Nanobody side chains against a chagasin-like domain

The site on this target posed a problem of mixed chemistry. Its strands placed greasy leucine and isoleucine side chains among acidic glutamates, while a loop carried a proline, a phenylalanine and a basic lysine. A binder had to cover the nonpolar patches without burying a charge that lacked a partner. The target was the proteinase inhibitor I42 chagasin domain-containing protein from Methylococcaceae, possibly one domain of it, and the binder was a nanobody.

Target sequence: MRLSENDSGKTVEINASNELELILPGKSTTGYVWEVSSLDLNILELSETRFIASDKAIGAGGIEIIKLHPIATGKSKVKLIFHKPFEKNELPLKTFEVTVIIKETVMNK

Starting nanobody: QVQLQESGGGLVQAGGSLRLSCAASGGTERLFFMAWFRQAPGKAREFAAGINRSGRNIDYEDSVKGRFTISRDNAKNTMYLQMNSLKPEDTAVYYCAARVTLTPTIPRDEGYYDYWGKGTQVTVSS

Predicted complex (target, then binder):
């Protein structure tokens, strides 16, 4: 399942066999990155983060992809902050949040 | 505010063992990573071992691998470092550190860690 910035505040439901991808506007050349600030590690794992630059257009824009992998059934609030990791005690520039419900995969014969 | 307090340091003979503890308080549910750093006399502070909140991801600096065991008890909000087969080269101030944001791997750079203890001295005599 893929979510974008417009999905912030939603509750979503996925099967334990599916990955969740968060596709968020990013500016990695500015030192700002999306990082997970709240997650239930008994239910979800962070498997990958990467940044894809837009192109040679004006400005250092692009998208950041955050992949989450279900490891158990349950419910987890997922919060991310857009900040510079080395700048301590600063407020994040942006936030994103979603509530994720992981259901057991139903297998048919 | 997260607060970290180390204990268990002391003087030990080479070949001996010590167990360090790091008690955490204040917002401990957000400690995605905890780590031990150490600073030997005249050297930079360096990563020794790290652990994620679930305890499933663990990383060791090569010089301690096989001798040190990091663990975490989230019910007690305490991280441990079991140090066996200690060498004089392990003499250092040992610092507990914590990070409140999640990355795919345990960070080894101290600049990623948000909260620090005051440190505990470990001295290994020959």
């Amino acid at each position: 399942m893929r979510l974008s910035e417009n999905d912030s505040g939603k509750t979503v439901e996925i099967n334990a066999s599916n990955e969740l991808e968060l596709i968020l506007p990013g500016k990695s050349t500015t030192g700002y990155v999306w990082e997970v600030s709240s997650l239930d590690l008994n239910i979800l794992e962070l498997s990958e983060t990467r940044f894809i630059a837009s192109d040679k257009a004006i400005g250092a824009g692009g998208i950041e992809i955050i992949k989450l992998h279900p490891i158990a059934t349950g419910k987890s609030k997922v919060k991310l902050i857009f900040h510079k990791p080395f700048e301590k005690n600063e407020l994040p520039l942006k936030t994103f949040e979603v509530t994720v419900i992981i259901k057991e995969t139903v297998m048919n014969k | 505010q997260v607060q970290l307090q180390e204990s268990g340091g002391g003087l030990v003979q080479a070949g001996g063992s010590l167990r360090l503890s790091c008690a955490a308080s204040g917002g401990t549910e957000r400690l995605f990573f905890m780590a031990w750093f150490r600073q030997a006399p005249g050297k930079a502070r360096e990563f020794a071992a790290g652990i994620n909140r679930s305890g499933r991801n663990i990383d060791y600096e090569d010089s301690v691998k096989g001798r040190f065991t990091i663990s975490r008890d989230n019910a007690k909000n305490t991280m441990y470092l079991q140090m066996n087969s200690l060498k004089p080269e392990d003499t250092a101030v040992y610092y507990c550190a914590a990070r409140v944001t999640l990355t795919p791997t345990i960070p080894r750079d101290e600049g990623y860690y948000d909260y620090w203890g005051k440190g505990t001295q470990v001295t290994v005599s020959s």

Every structure and change in binding came from a computer model's assessment of the interface, not from measurement. Residues are numbered sequentially along each chain, not by an antibody scheme. Each mutant carried one swap in the nanobody and was compared with the reference, the best design up to that point.

The first mutant changed threonine 101 to leucine in CDR3, the third binding loop. The threonine had hydrogen-bonded to target Glu35 and rested against it, Ser37 and Ile81. This mutant ranked higher and became the reference. Leucine kept those neighbours without the hydrogen bond, so better nonpolar coverage probably outweighed the loss. Nanobody Arg53 also gained a hydrogen bond to the backbone of target Leu39, and nanobody Leu102 now lay against that residue.

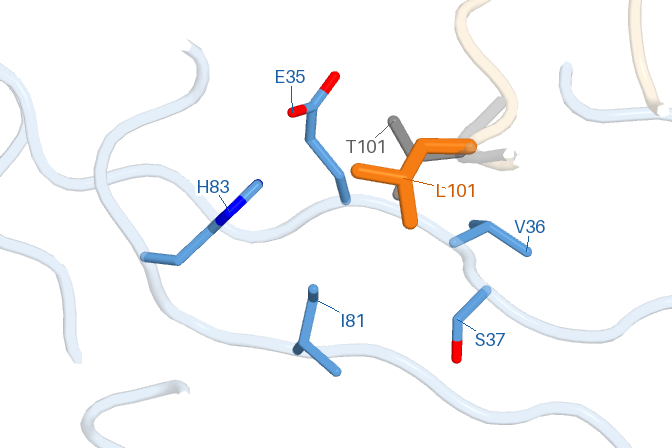
Threonine 101 to leucine near target Glu35, Ser37 and Ile81, with the old side chain gray, the new one orange and target residues blue. Dashes in these pictures mark polar contacts in a single prediction; the text counts only contacts that most of the models share.

Also in CDR3, threonine 103, which only grazed target Glu35 and Leu46, was changed to arginine. The ranking stayed about level, and the swap was not kept. Arginine formed a salt bridge with Glu35, and nanobody Arg53 settled against target Leu41. The new charge pair may have added little because nanobody Arg99 already paired with that glutamate.

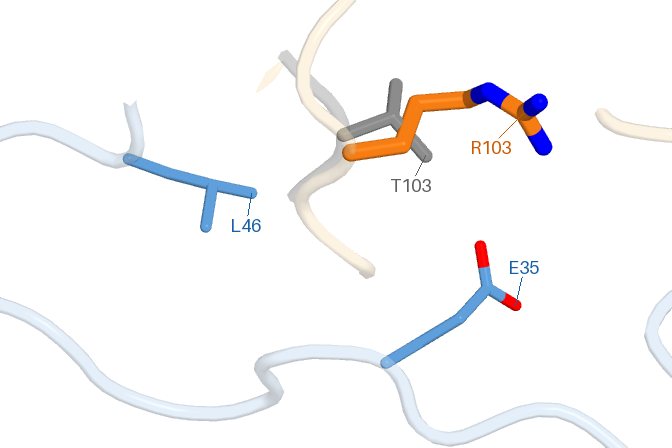
Threonine 103 to arginine beside target Glu35 and Leu46.

The next swap was glycine 111 to aspartate, at a CDR3 position whose backbone hydrogen-bonded to target Lys88. It was expected to hurt binding badly. The model could not place the mutant with confidence. Although an acid near a lysine looks attractive, this spot may have needed glycine's small size or its freedom to adopt unusual backbone angles.

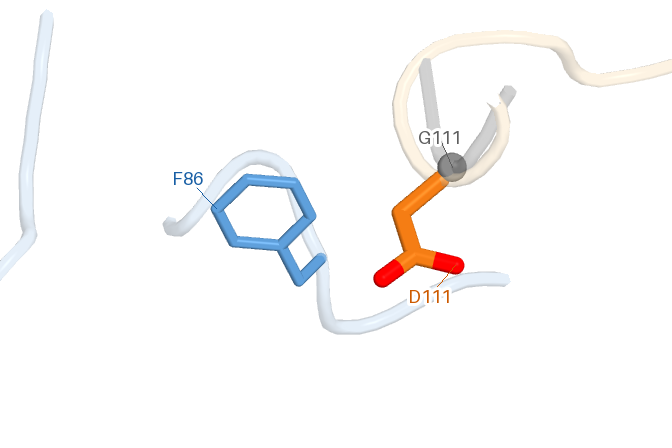
Glycine 111 to aspartate near target Phe86.

Proline 104 in CDR3 lay against target Leu46, Glu48 and Thr49. Changing it to alanine gave a mutant that ranked far lower, with no reliable bound arrangement. The proline ring probably both filled this patch and stiffened the loop, and a methyl group could replace neither function.

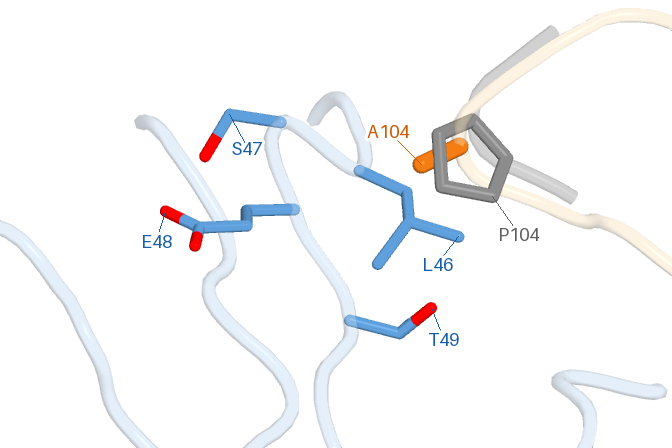
Proline 104 to alanine beside target Leu46, Glu48 and Thr49.

In CDR2, arginine 56 was changed to leucine. The arginine had formed a salt bridge with target Glu45 and a hydrogen bond to the backbone of target Leu41. The swap was expected to hurt greatly, and the complex became uncertain. A hydrocarbon side chain could supply neither polar interaction, which was a likely cause.

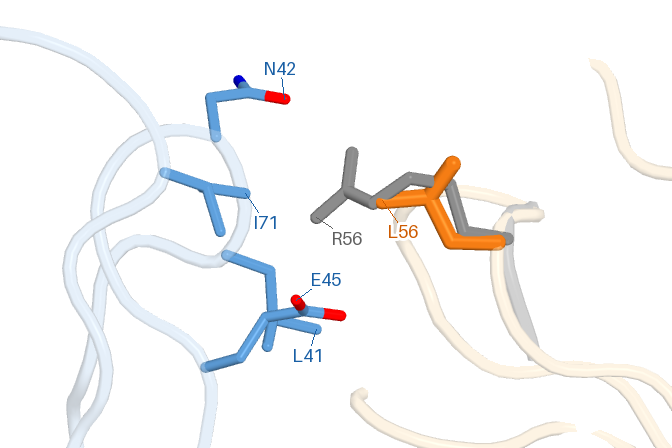
Arginine 56 to leucine, overlaid on the reference pose, near target Leu41 and Glu45.

Another mutant changed leucine 102 to asparagine. This CDR3 leucine had a backbone-to-backbone hydrogen bond with target Val36, and its side chain nestled among target Val36, Leu39 and Leu46. The mutant ranked much lower and had no dependable pose. Asparagine is similar in size, but its amide would probably have given up water for little return among these greasy neighbours.

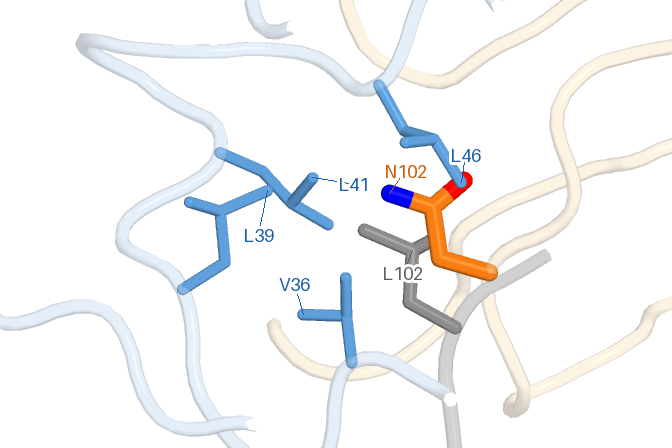
Leucine 102 to asparagine among target Val36, Leu39, Leu41 and Leu46.

Tyrosine 112 in CDR3 leaned on target Pro85 and Phe86 while its backbone hydrogen-bonded to target Lys88. The swap of tyrosine 112 to tryptophan was expected to hurt severely. No trustworthy placement emerged. Being aromatic was apparently not enough, perhaps because the larger indole did not fit where the tyrosine had.

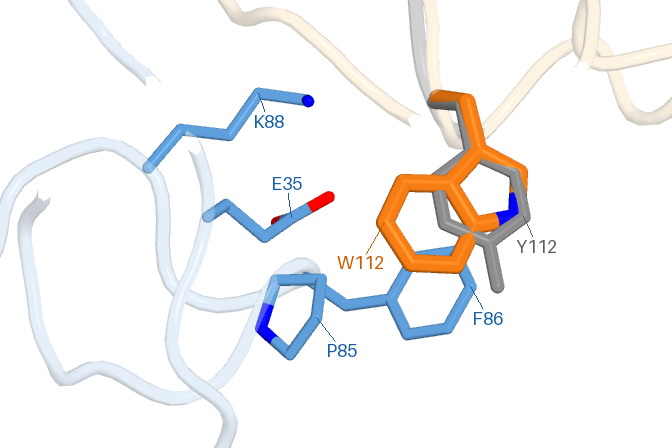
Tyrosine 112 to tryptophan, overlaid on the reference pose, near target Pro85, Phe86 and Lys88.

Back in CDR2, serine 54 was changed to arginine. The serine had only brushed target Leu41. This mutant ranked lower, though the drop was less severe than with the tryptophan. Its pose was uncertain, so the contacts offered no explanation. Added bulk and charge between nanobody Arg53 and Arg56 was one possibility.

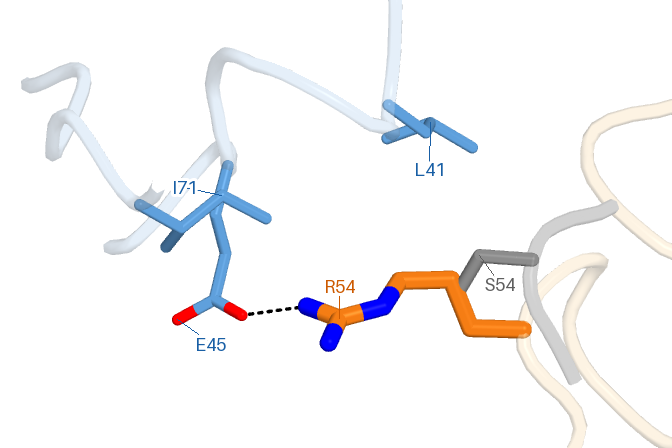
Serine 54 to arginine near target Leu41, Glu45 and Ile71.

A further mutant changed tyrosine 112 to asparagine, replacing the ring that lay on target Pro85 and Phe86. It ranked far below the reference and could not be confidently docked. A short amide offers little surface to those rings. Together with the tryptophan, this suggested a need for tyrosine's particular size and shape.

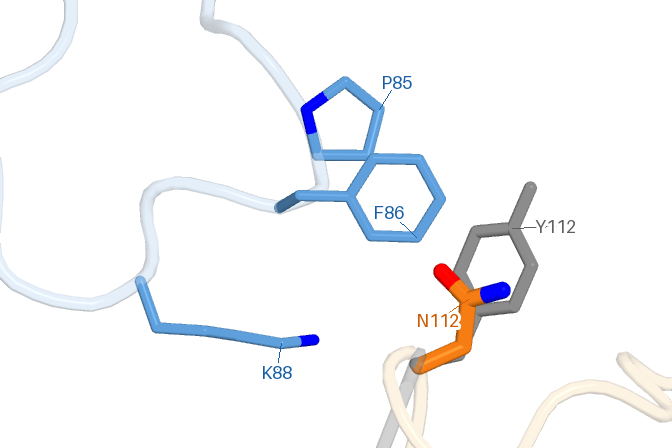
Tyrosine 112 to asparagine beside target Pro85, Phe86 and Lys88.

Glycine 111 to serine put a small, neutral side chain on the residue whose backbone held target Lys88. This was expected to hurt a great deal, and the binding mode was left unresolved. Since serine and aspartate fared alike, the trouble probably lay in having a side chain at all, more than in charge.

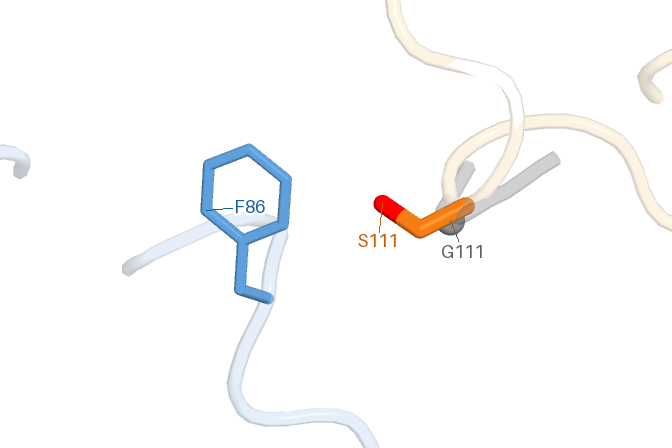
Glycine 111 to serine near target Phe86.

Arginine 56 to lysine kept the positive charge that paired with target Glu45, but replaced the group that hydrogen-bonded to the backbone of target Leu41. The mutant ranked far lower, without a credible pose. Charge alone seemed insufficient in this reference. Both lysine and leucine lack the reach and broad hydrogen-bonding head of arginine.

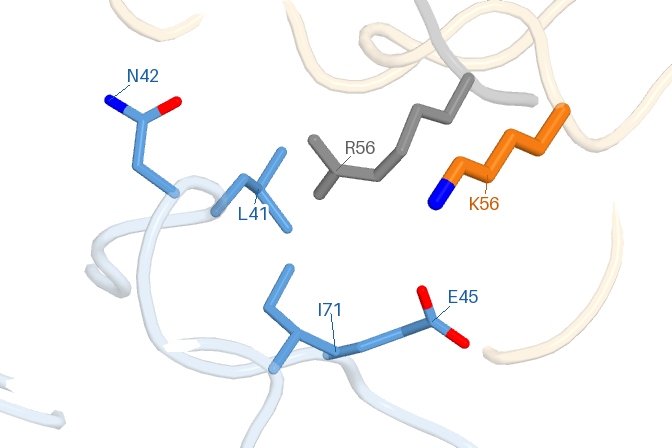
Arginine 56 to lysine near target Leu41, Asn42 and Glu45.

The CDR2 swap of arginine 53 to alanine removed a side chain that hydrogen-bonded to the backbone of target Leu39. It was expected to help, and this mutant, which retained Leu101, became the reference. Alanine made only glancing contact with target Leu41, and nanobody Arg56 lost its hydrogen bond to that residue's backbone. The contacts did not explain the gain, though holding a long, charged side chain beside leucines may have been costly.

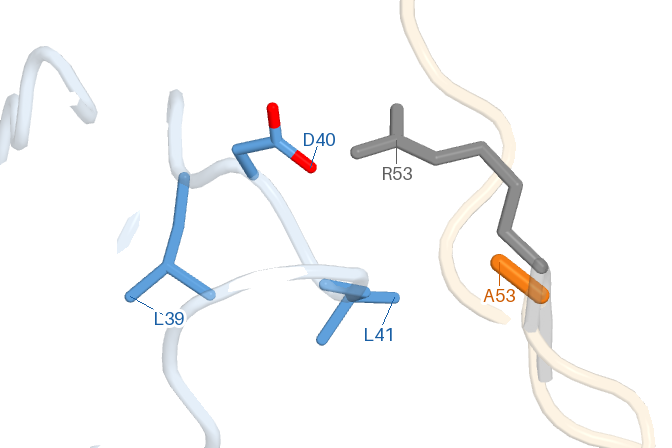
Arginine 53 to alanine near target Leu39, Asp40 and Leu41.

Aspartate 114 in CDR3 formed a salt bridge with target Lys88. When it was changed to serine, the mutant ranked far below the new reference. The model found no convincing complex. Serine could not balance the lysine's charge, which suggested that this pairing helped anchor the loop.

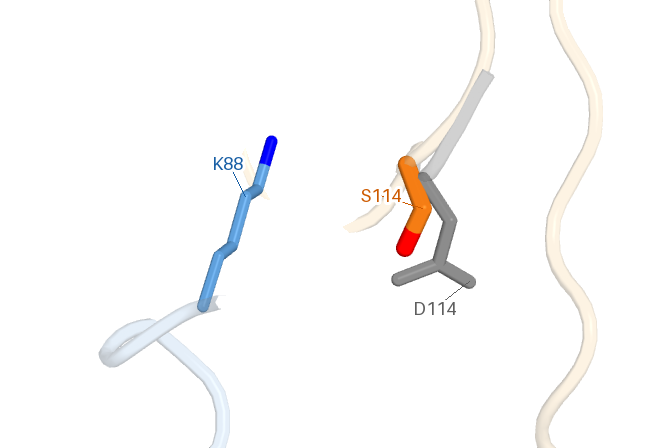
Aspartate 114 to serine beside target Lys88.

Aspartate 114 to glutamate lengthened the acid facing target Lys88 by one carbon. This was expected to make little difference, and the reference stayed unchanged. The salt bridge survived, although nanobody Tyr112 lost its backbone hydrogen bond to the lysine. Set beside the serine, this implied that negative charge mattered more than exact length.

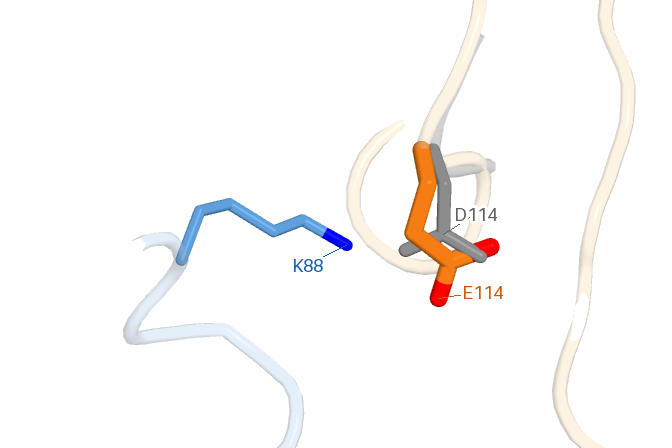
Aspartate 114 to glutamate beside target Lys88.

Arginine 99, the CDR3 salt-bridge partner of target Glu35, was changed to tyrosine. The mutant ranked lower. Tyrosine hydrogen-bonded to the glutamate and lay against it, so contact was preserved, but a neutral hydroxyl was probably a poorer partner for the carboxylate than a positive charge.

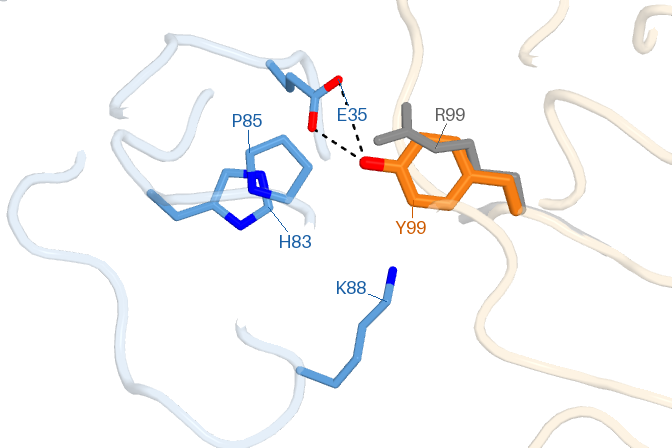
Arginine 99 to tyrosine near target Glu35, His83, Pro85 and Lys88.

Tyrosine 113 to aspartate altered a CDR3 residue that scarcely reached target Lys88. The swap was expected to hurt considerably, and the pose became unreliable. So slight a contact could not account for this. The ring may instead have supported the loop's shape from within the nanobody.

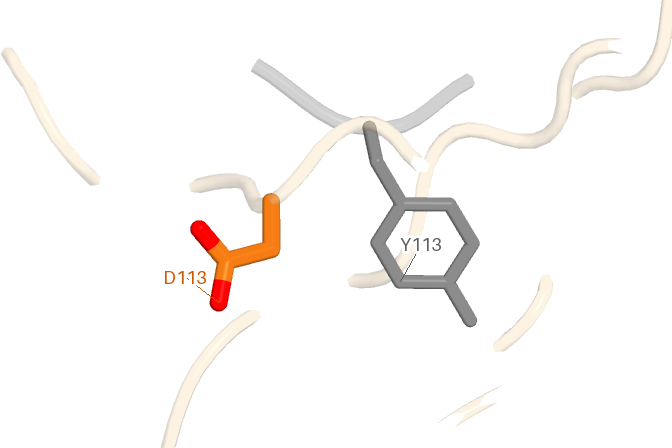
Tyrosine 113 to aspartate, with no target residue close enough to be drawn.

Tyrosine 112 to glycine removed the whole side chain that covered target Pro85 and Phe86, at a residue whose backbone bound target Lys88. This mutant ranked much lower. The glycine had no consistent contact with the target. Elsewhere, nanobody Arg30 and Arg56 gained hydrogen bonds to the backbones of target Leu39 and Leu41 respectively, and nanobody Leu102 met Leu41. These apparently could not make up for the missing ring.

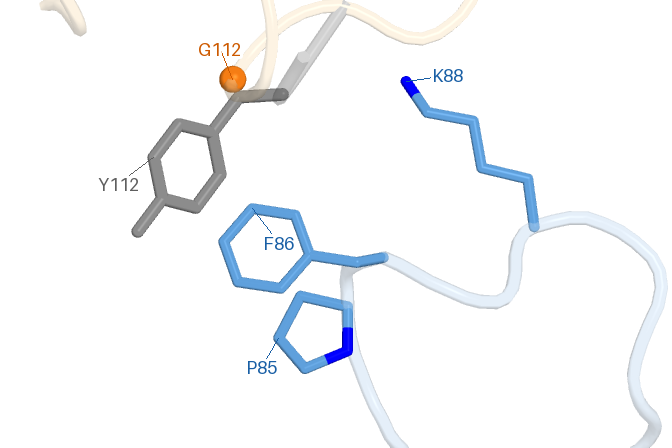
Tyrosine 112 to glycine beside target Pro85, Phe86 and Lys88.

Threonine 103 to arginine was tried again, now with Ala53 in the reference. The threonine still only skimmed target Glu35 and Leu46. This time the mutant ranked higher and was kept. Arginine touched the same residues just as lightly and formed no salt bridge, so the contacts did not explain the gain. The references for these attempts differed only at position 53, suggesting that the swap's value depended on the rest of the design.

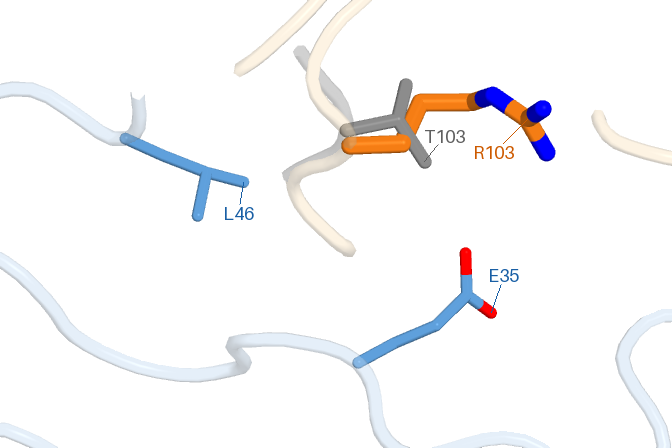
Threonine 103 to arginine near target Glu35 and Leu46.

That mutant was the best overall, combining threonine 101 to leucine, arginine 53 to alanine and threonine 103 to arginine. It ranked far higher than the starting nanobody, although its predicted interface was only moderately confident.

Final nanobody: QVQLQESGGGLVQAGGSLRLSCAASGGTERLFFMAWFRQAPGKAREFAAGINASGRNIDYEDSVKGRFTISRDNAKNTMYLQMNSLKPEDTAVYYCAARVLLRPTIPRDEGYYDYWGKGTQVTVSS

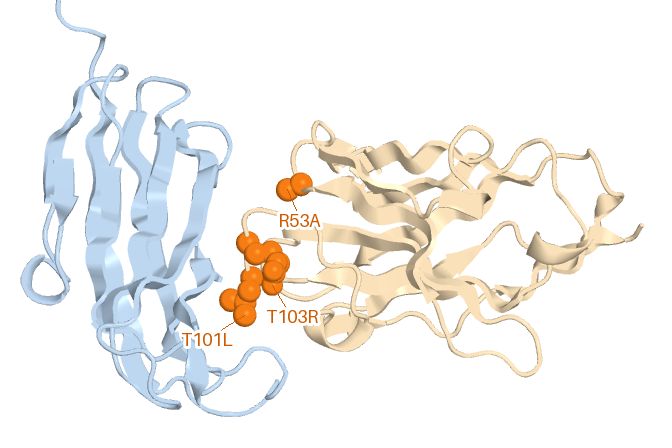
The whole final complex, with the target pale blue, the nanobody pale orange and the side chains that differ from the start as orange spheres.

The predictions favored an interface carried mainly by CDR3. Along the target's strands, they favored nonpolar nanobody side chains: Leu101 over target Ser37 and Ile81, Leu102 against target Val36 and Leu46 with a backbone hydrogen bond to Val36, and Pro104 on target Leu46, Glu48 and Thr49. At the target's loop, they favored glycine at 111 and tyrosine at 112, both binding target Lys88 through the backbone, with the tyrosine ring on target Pro85 and Phe86. Charges were best matched by nanobody Arg99 opposite target Glu35, despite its nearness to the like-charged target Lys88, and by either acid at 114 opposite that lysine. Nanobody Phe32 on target Ser37 and Leu41, and nanobody Asp109 on target Phe86, also contributed contacts but were never varied.

Away from those anchors, the predictions favored alanine over arginine at 53 and, with that alanine present, arginine at 103. Arginine at 56 was preferred to leucine or lysine when tested, though it was not among the final design's contacts. The swaps to avoid were those that added a side chain at 111, resized the ring at 112, made 102 polar, removed the proline at 104, or neutralized 99 or 114. Arginine at 54 and aspartate at 113 were also disfavored, even though the original residues hardly met the target.